A tryptophan on a strand of dynein light chain, lying beside a helix with both oily and polar side chains, marks the site considered here. Dynein light chain is the target, and the binder is a 120-residue nanobody.

Target sequence: MSKHHEFNINADMTKEMQEEARNLVIQAFETESLENGVASFVKREFQKKYKGIWHCVVGKNFGSFVTHEMKGYIYMTWGPLSILLWKTVT

Starting nanobody: QVQLQESGGGLVQPGGSLRLSCAASGFTFSKVAMYWVRQAPEKGLEWVSTIRKDGITTYYKDSVKGRFTVSRDNAKNTLYLQMNSLKPEDAAQYYCATFLREGFDYFAYRGQGTQVTVSS

Structure prediction before any mutation:
């Protein structure tokens, strides 16, 4: 059973990638003091592990509309944060 | 073994107050952020508040800001939630929660919860 039931996730991404994104957000929140620090950490670590160009936005309340590669999109809410992570079309 | 044990719930009139406690054991409480979440009947889990390991940096859901105060005592391994000016909308089962790293993954843990009922 998924441990992220406590937070909403909307994704076009494999379950393995969703788990990694979740773990990176938790890790970043515990180590980074600012939302842009969280976004930077998640983007860099995800891009190291998965090929392609990834982007990450972290905030409390934002609208978004992005064009993304297949299997390259996740939006999640996690505690005080909303997180958008996506792979850009190349 | 990880244990989280909530207490302090009860029945209160609108405008009243309750203080919830969460006793933690089986992990290093002082090294992790702690969360309050709640669940009303027919609703999913809802995040309420977060306090980081420093005991200073806190976050609240907008609807509870100014009414709820989260705190922690790292020496006693205890998390608290002071709830003032309670509204019927606050009635729920309240859980404390955390994420712990086991190997390369984080796992969510929560207690059994304590019930908060607000009578009209």
């Amino acid at each position: 059973m998924s441990k992220h039931h406590e937070f909403n996730i909307n994704a076009d991404m494999t379950k393995e990638m969703q788990e990694e994104a979740r773990n990176l957000v938790i890790q970043a929140f515990e180590t980074e003091s600012l939302e842009n620090g969280v976004a930077s950490f998640v983007k860099r670590e995800f891009q190291k592990k998965y090929k392609g160009i990834w982007h990450c936005v972290v905030g409390k309340n934002f609208g978004s509309f992005v064009t993304h590669e297949m299997k390259g999109y996740i939006y999640m809410t996690w505690g005080p944060l909303s997180i958008l992570l996506w792979k850009t079309v190349t | 073994q990880v244990q989280l044990q909530e207490s302090g719930g009860g029945l209160v009139q609108p405008g009243g107050s309750l203080r919830l406690s969460c006793a933690a054991s089986g992990f290093t409480f002082s090294k992790v952020a702690m969360y309050w979440v709640r669940q009303a009947p027919e609703k999913g889990l809802e995040w309420v508040s977060t306090i980081r390991k420093d005991g200073i940096t806190t976050y609240y859901k907008d609807s509870v800001k100014g009414r709820f105060t989260v705190s922690r005592d790292n020496a006693k391994n205890t998390l608290y939630l002071q709830m003032n000016s309670l509204k019927p909308e606050d009635a729920a089962q309240y859980y404390c929660a955390t994420f712990l790293r086991e190997g390369f993954d984080y796992f969510a843990y929560r207690g059994q919860g304590t019930q908060v009922t607000v009578s009209s």

All structures and outcomes here are computed by a predictive model, and none is measured in an assay. Residues are numbered sequentially along each chain, not by an antibody scheme. Each design is made from the reference, the best design so far, and compared with it, beginning with the starting nanobody.

What does R52→E + D105→N do to binding?

It is predicted to impair binding severely. In the reference, R52 in CDR2 lies against the target's F29 and hydrogen-bonds to the backbone of F29 and E32, while D105 in CDR3 hydrogen-bonds to the target's N23. The variant has no reliable pose. Glutamate cannot donate hydrogen bonds as arginine does, which may matter, but the two mutations are not separated here.

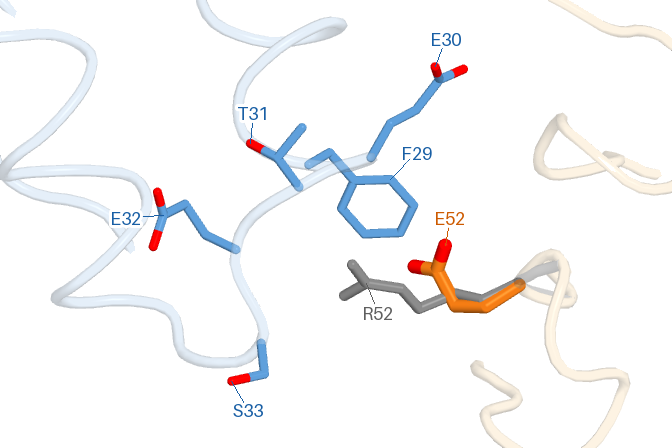
R52→E laid onto the reference pose near target F29, E30 and E32, with the old side chain gray, the new one orange and target residues blue. In every panel, a dashed line is a polar contact in that particular model; the text goes by what most predictions agree on, which may be fewer bonds.

Will D105→L let the binder engage the target more strongly?

No, the model expects it to engage far less strongly. Leucine has no polar group to keep the hydrogen bond to the target's N23, and the binder can no longer be placed with confidence. This spot probably calls for a polar side chain.

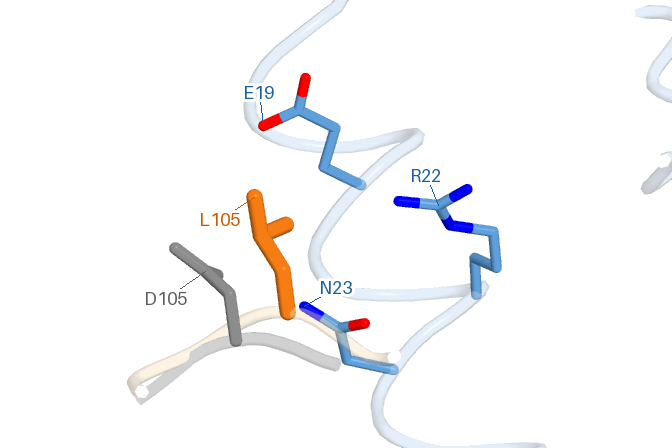
D105→L beside target E19, R22 and N23.

Does the binder bind the target better with F107→W?

No, predicted binding is worse. F107 in CDR3 rests against the target's K3, near the start of that chain. The larger tryptophan ring may fit there less easily, but its placement is too uncertain to show a cause.

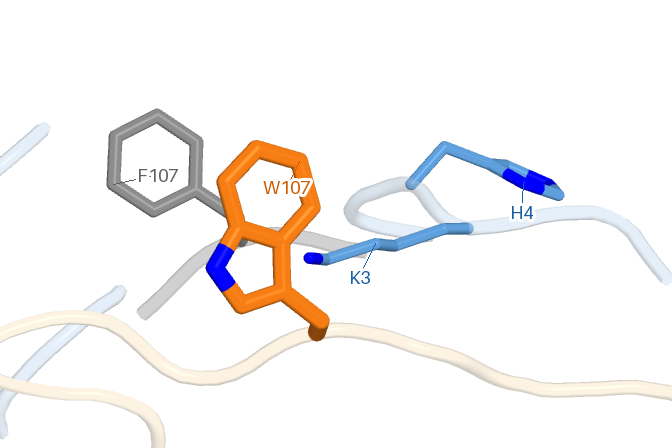
F107→W with target K3 and H4.

How does Y106→I affect affinity for the target?

Computed affinity decreases sharply. Y106 in CDR3 lies along the target helix against N23, I26 and Q27, and its backbone hydrogen-bonds to R22 and N23. With isoleucine, no dependable complex emerges. A short, branched side chain probably cannot cover the helix as the broad ring does.

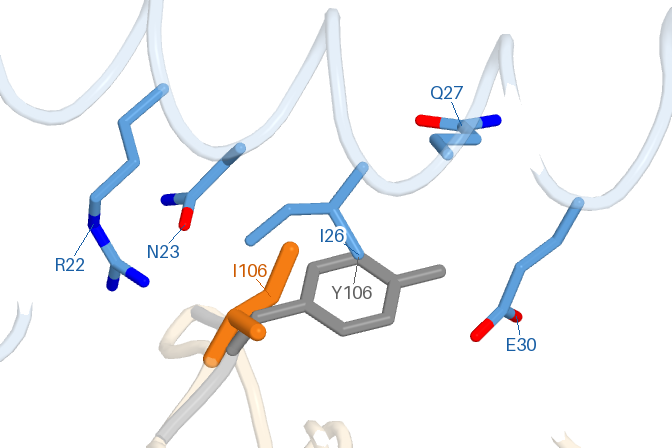
Y106→I superimposed on the reference pose, facing target N23, I26 and Q27.

Does T50→Y damage binding to the target?

It doesn't; modelled binding is about the same. T50 in CDR2 touches the target's F29, and tyrosine keeps that contact while adding a hydrogen bond to the F29 backbone. Elsewhere, the binder's F107 picks up the target's M1, but its R52 stops packing against F29. The gains and the loss may cancel, and the reference keeps threonine.

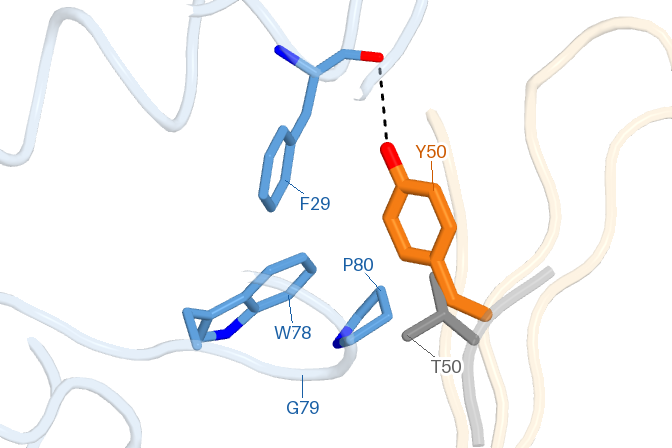
T50→Y among target F29, W78, G79 and P80.

What happens to binding with A33→K?

Predicted binding is badly impaired. A33 in CDR1 only grazes the target's F29 and E30, and the lysine variant gives no trustworthy pose. Although E30 offers an opposite charge, the target's I26, F29 and W78 make the surroundings largely hydrophobic, which may be a poor setting for a charged tip.

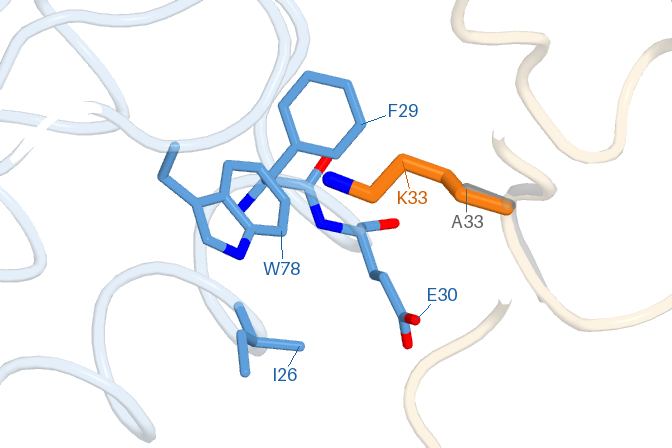
A33→K laid onto the reference pose among target I26, F29, E30 and W78.

Will A33→S make the binder engage more strongly?

Yes, more strongly, according to the prediction. Where alanine made only glancing contact, serine hydrogen-bonds to the target's E30 through both its backbone and its side chain. A small hydroxyl is a natural partner for a carboxylate, which plausibly explains the gain. The binder's D105 also forms a salt bridge with the target's K3. This design becomes the reference.

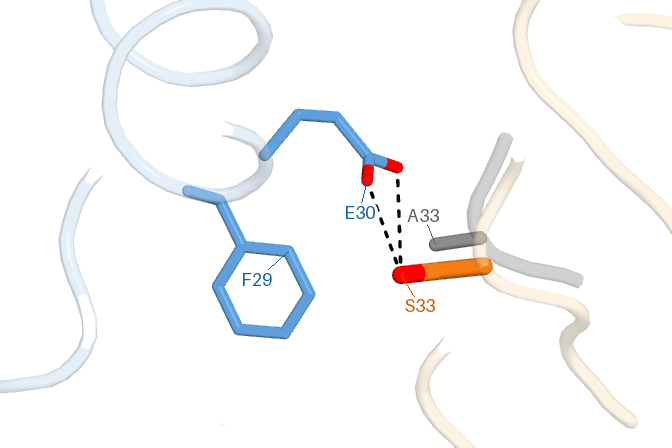
A33→S next to target F29 and E30.

Is the target bound better with S33→A + A108→Y?

No, computed binding is far worse. Restoring alanine removes the hydroxyl that bonds to the target's E30, and tyrosine replaces a small CDR3 residue that sits against the target's E6. No convincing pose results. Since the starting nanobody also has alanine at 33 and does form a modelled interface, the tyrosine is the likely cause of the lost pose, perhaps through crowding.

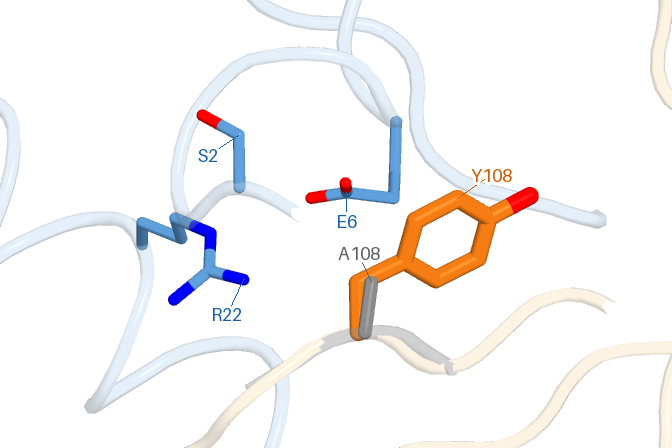
A108→Y overlaid on the reference pose near target S2, E6 and R22.

What is the effect of Y59→I + Y106→H on affinity?

Predicted affinity falls steeply. Y59 in CDR2 contacts the target's F29 and P80, while the binder's Y106 covers the helix around I26. Both replacements offer less surface for packing, and the model cannot settle on a complex. Either mutation, or both, could be responsible.

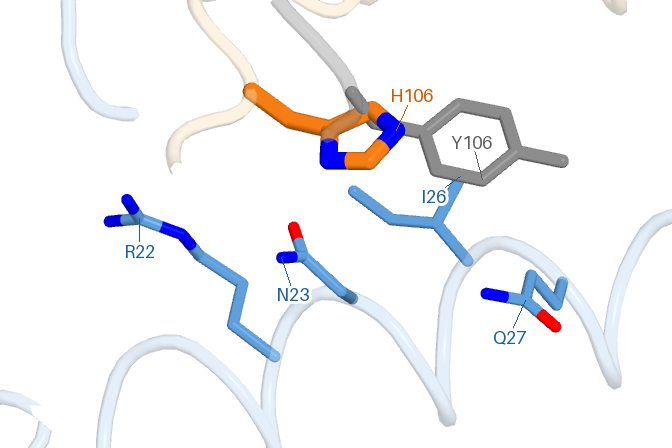
Y106→H by target R22, N23, I26 and Q27.

Does S33→H + D105→G harm binding?

It does; binding suffers greatly in the model. The binder gives up the serine that bonds to the target's E30, along with the aspartate that links to the target's N23 and K3. Glycine has no side chain to replace those links and may loosen CDR3. With both changed and the pose uncertain, histidine's own effect is unknown.

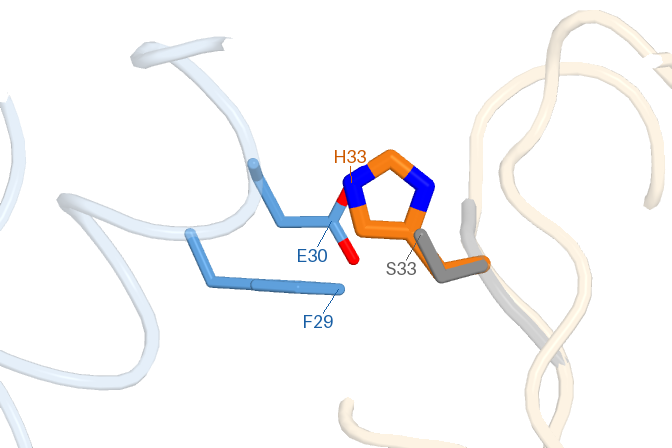
S33→H in the binder, laid onto the reference pose beside target F29 and E30.

What does R52→S do to binding?

It is expected to impair binding heavily, and the binder's position becomes unclear. Serine can donate a hydrogen bond, but it is probably too short to reach the target backbone at F29 and E32 or to lie against F29 as arginine does. As a single mutation, it shows how much the prediction depends on R52 itself.

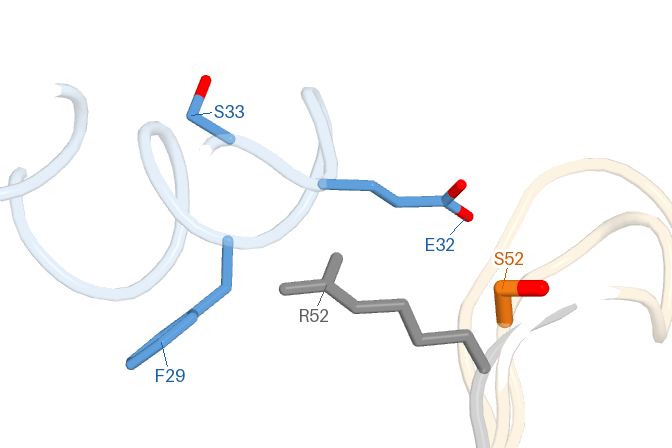
R52→S near the target's F29, E32 and S33.

Will R52→A + Y109→V let the binder hold the target more strongly?

No, the predicted hold is much weaker, with no dependable pose. Alanine cannot make arginine's hydrogen bonds to the target backbone, and valine replaces a CDR3 ring that touches the target's M1. Losing R52 could be enough to explain this, so little can be concluded about the binder's position 109.

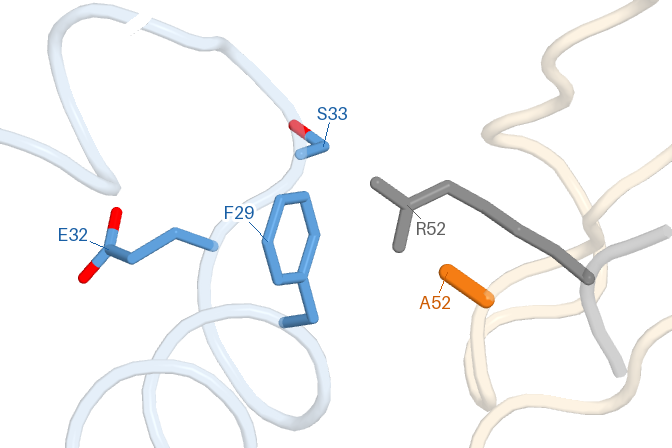
R52→A with the target's F29, E32 and S33.

Does the nanobody bind better with S33→Y + R52→V?

No, it is modelled to bind far worse. The binder loses the serine hydroxyl that pairs with the target's E30 and the arginine that grips the neighbouring backbone, and no new contacts can be read reliably. Valine's lack of a hydrogen-bonding side chain is a plausible cause, which leaves open how a ring at position 33 would fare alone.

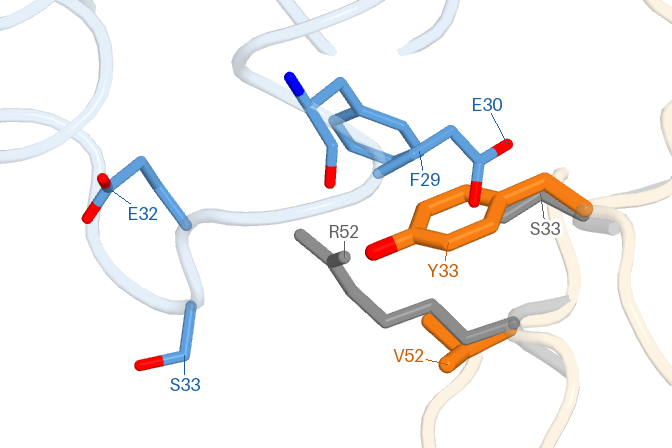
The binder's S33→Y + R52→V superimposed on the reference pose near target F29, E30 and E32.

How does R52→L change affinity?

Predicted affinity drops a long way, and the complex is again poorly defined. Leucine could in principle pack against the target's F29, but its side chain cannot hydrogen-bond to the backbone there or at E32. Hydrophobic bulk appears to be no substitute for arginine's reach and polar tip.

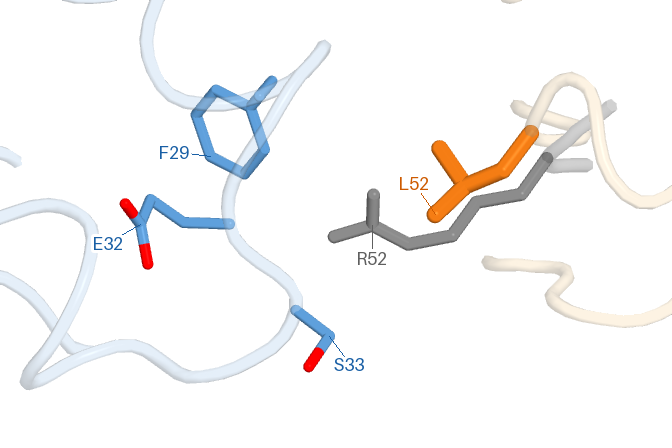
R52→L facing the target's F29, E32 and S33.

Is binding damaged by F99→Y?

It isn't; predicted binding improves. F99 in CDR3 sits against the target's E6, I26 and W78. Tyrosine keeps the packing with I26 and W78 and adds hydrogen bonds to E6 and W78. Its hydroxyl seems to satisfy polar groups at the edge of a hydrophobic patch without disturbing the ring's fit. The new reference carries both A33→S and F99→Y.

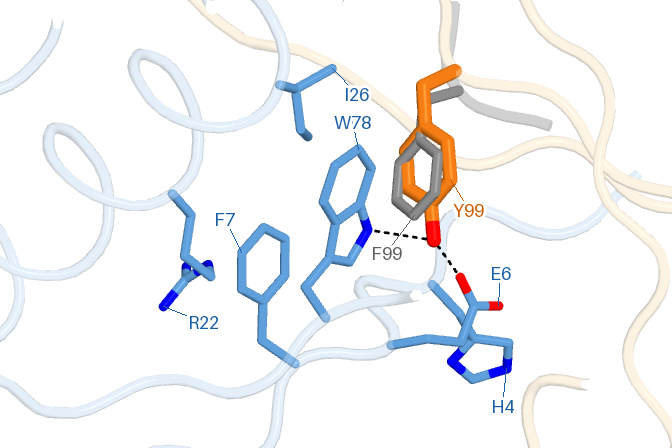
F99→Y among target E6, I26 and W78.

What does S33→F + F107→D do to binding?

It enhances computed binding. The binder's F33 keeps the backbone hydrogen bond to the target's E30 and, in place of the hydroxyl's bond, nestles against I26, F29, E30 and W78. In CDR3, D107 only brushes the target's K3, where phenylalanine had rested against it.

Other binder residues adjust: Y35 leaves the target's W78 to touch and hydrogen-bond to E6, L45 loses its contact with E6, and R52 gains one with the target's own S33. Filling the hydrophobic patch is a plausible source of the gain, but neither mutation is tested alone. Both pass into the reference.

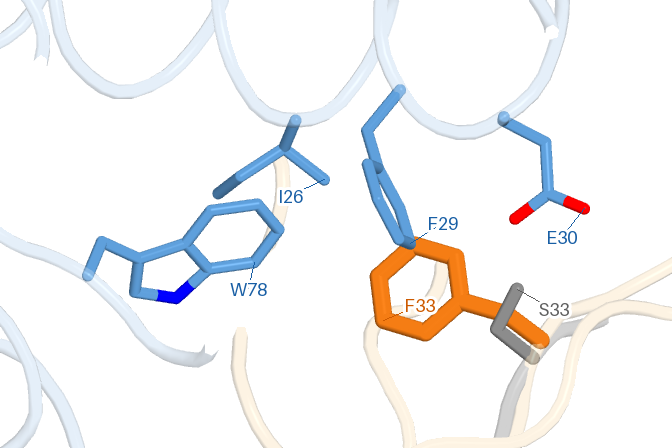
S33→F in the binder, with target I26, F29, E30 and W78.

Will F33→A + A108→E let the binder engage the target more strongly?

No, far less strongly in the prediction. Alanine keeps the backbone bond to the target's E30 and the contact with F29, but no longer reaches I26 or W78. At binder position 108, where alanine lightly touched the target's M1, S2 and E6, glutamate puts a negative charge close to E6. The binder's Y35 also loses E6 and returns to W78. Lost packing and charge repulsion may both contribute, and the reference stands.

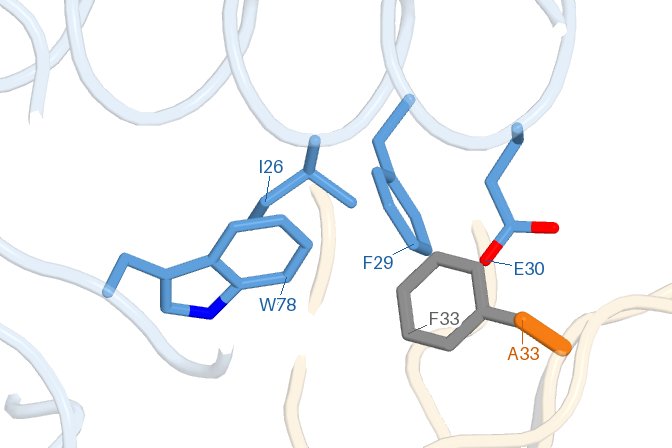
F33→A amid target I26, F29, E30 and W78.

The best design overall differs from the start by A33→F + F99→Y + F107→D. It is predicted to bind far better than the starting nanobody, and its interface is modelled with confidence.

Final sequence: QVQLQESGGGLVQPGGSLRLSCAASGFTFSKVFMYWVRQAPEKGLEWVSTIRKDGITTYYKDSVKGRFTVSRDNAKNTLYLQMNSLKPEDAAQYYCATYLREGFDYDAYRGQGTQVTVSS

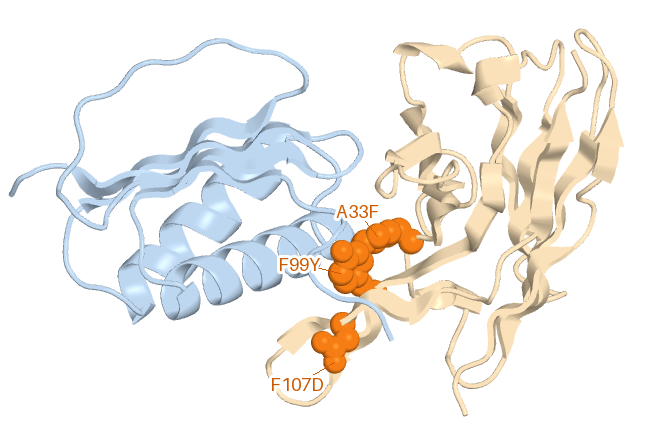
The whole final complex, with the target pale blue, the binder pale orange and the side chains that differ from the start as orange spheres.

What, then, does this target want from a binder?

The predictions favor aromatic rings over the hydrophobic patch formed by the target's I26, F29 and W78, with hydrogen bonds around its edge. Tyrosine at binder position 99 supplies both, covering I26 and W78 while bonding to E6 and W78. At position 33, serine improves on alanine, apparently by bonding to the target's E30, and phenylalanine, tested only alongside D107, spans the patch in the best design. The binder's Y106 covers the helix, while its W47, T50 and Y59 meet the surface around the target's F29, G79 and P80.

They also favor keeping two polar anchors on the binder: arginine at 52, reaching the target backbone at F29 and E32, and aspartate at 105, bonding to the target's N23. Every design that replaces R52, D105 or Y106 fares far worse, whereas position 50 accepts tyrosine with no clear benefit. The model disfavors lysine at 33 and tryptophan at 107. Position 108, close to the target's E6, is probably best left small and uncharged, though that evidence comes from paired mutations.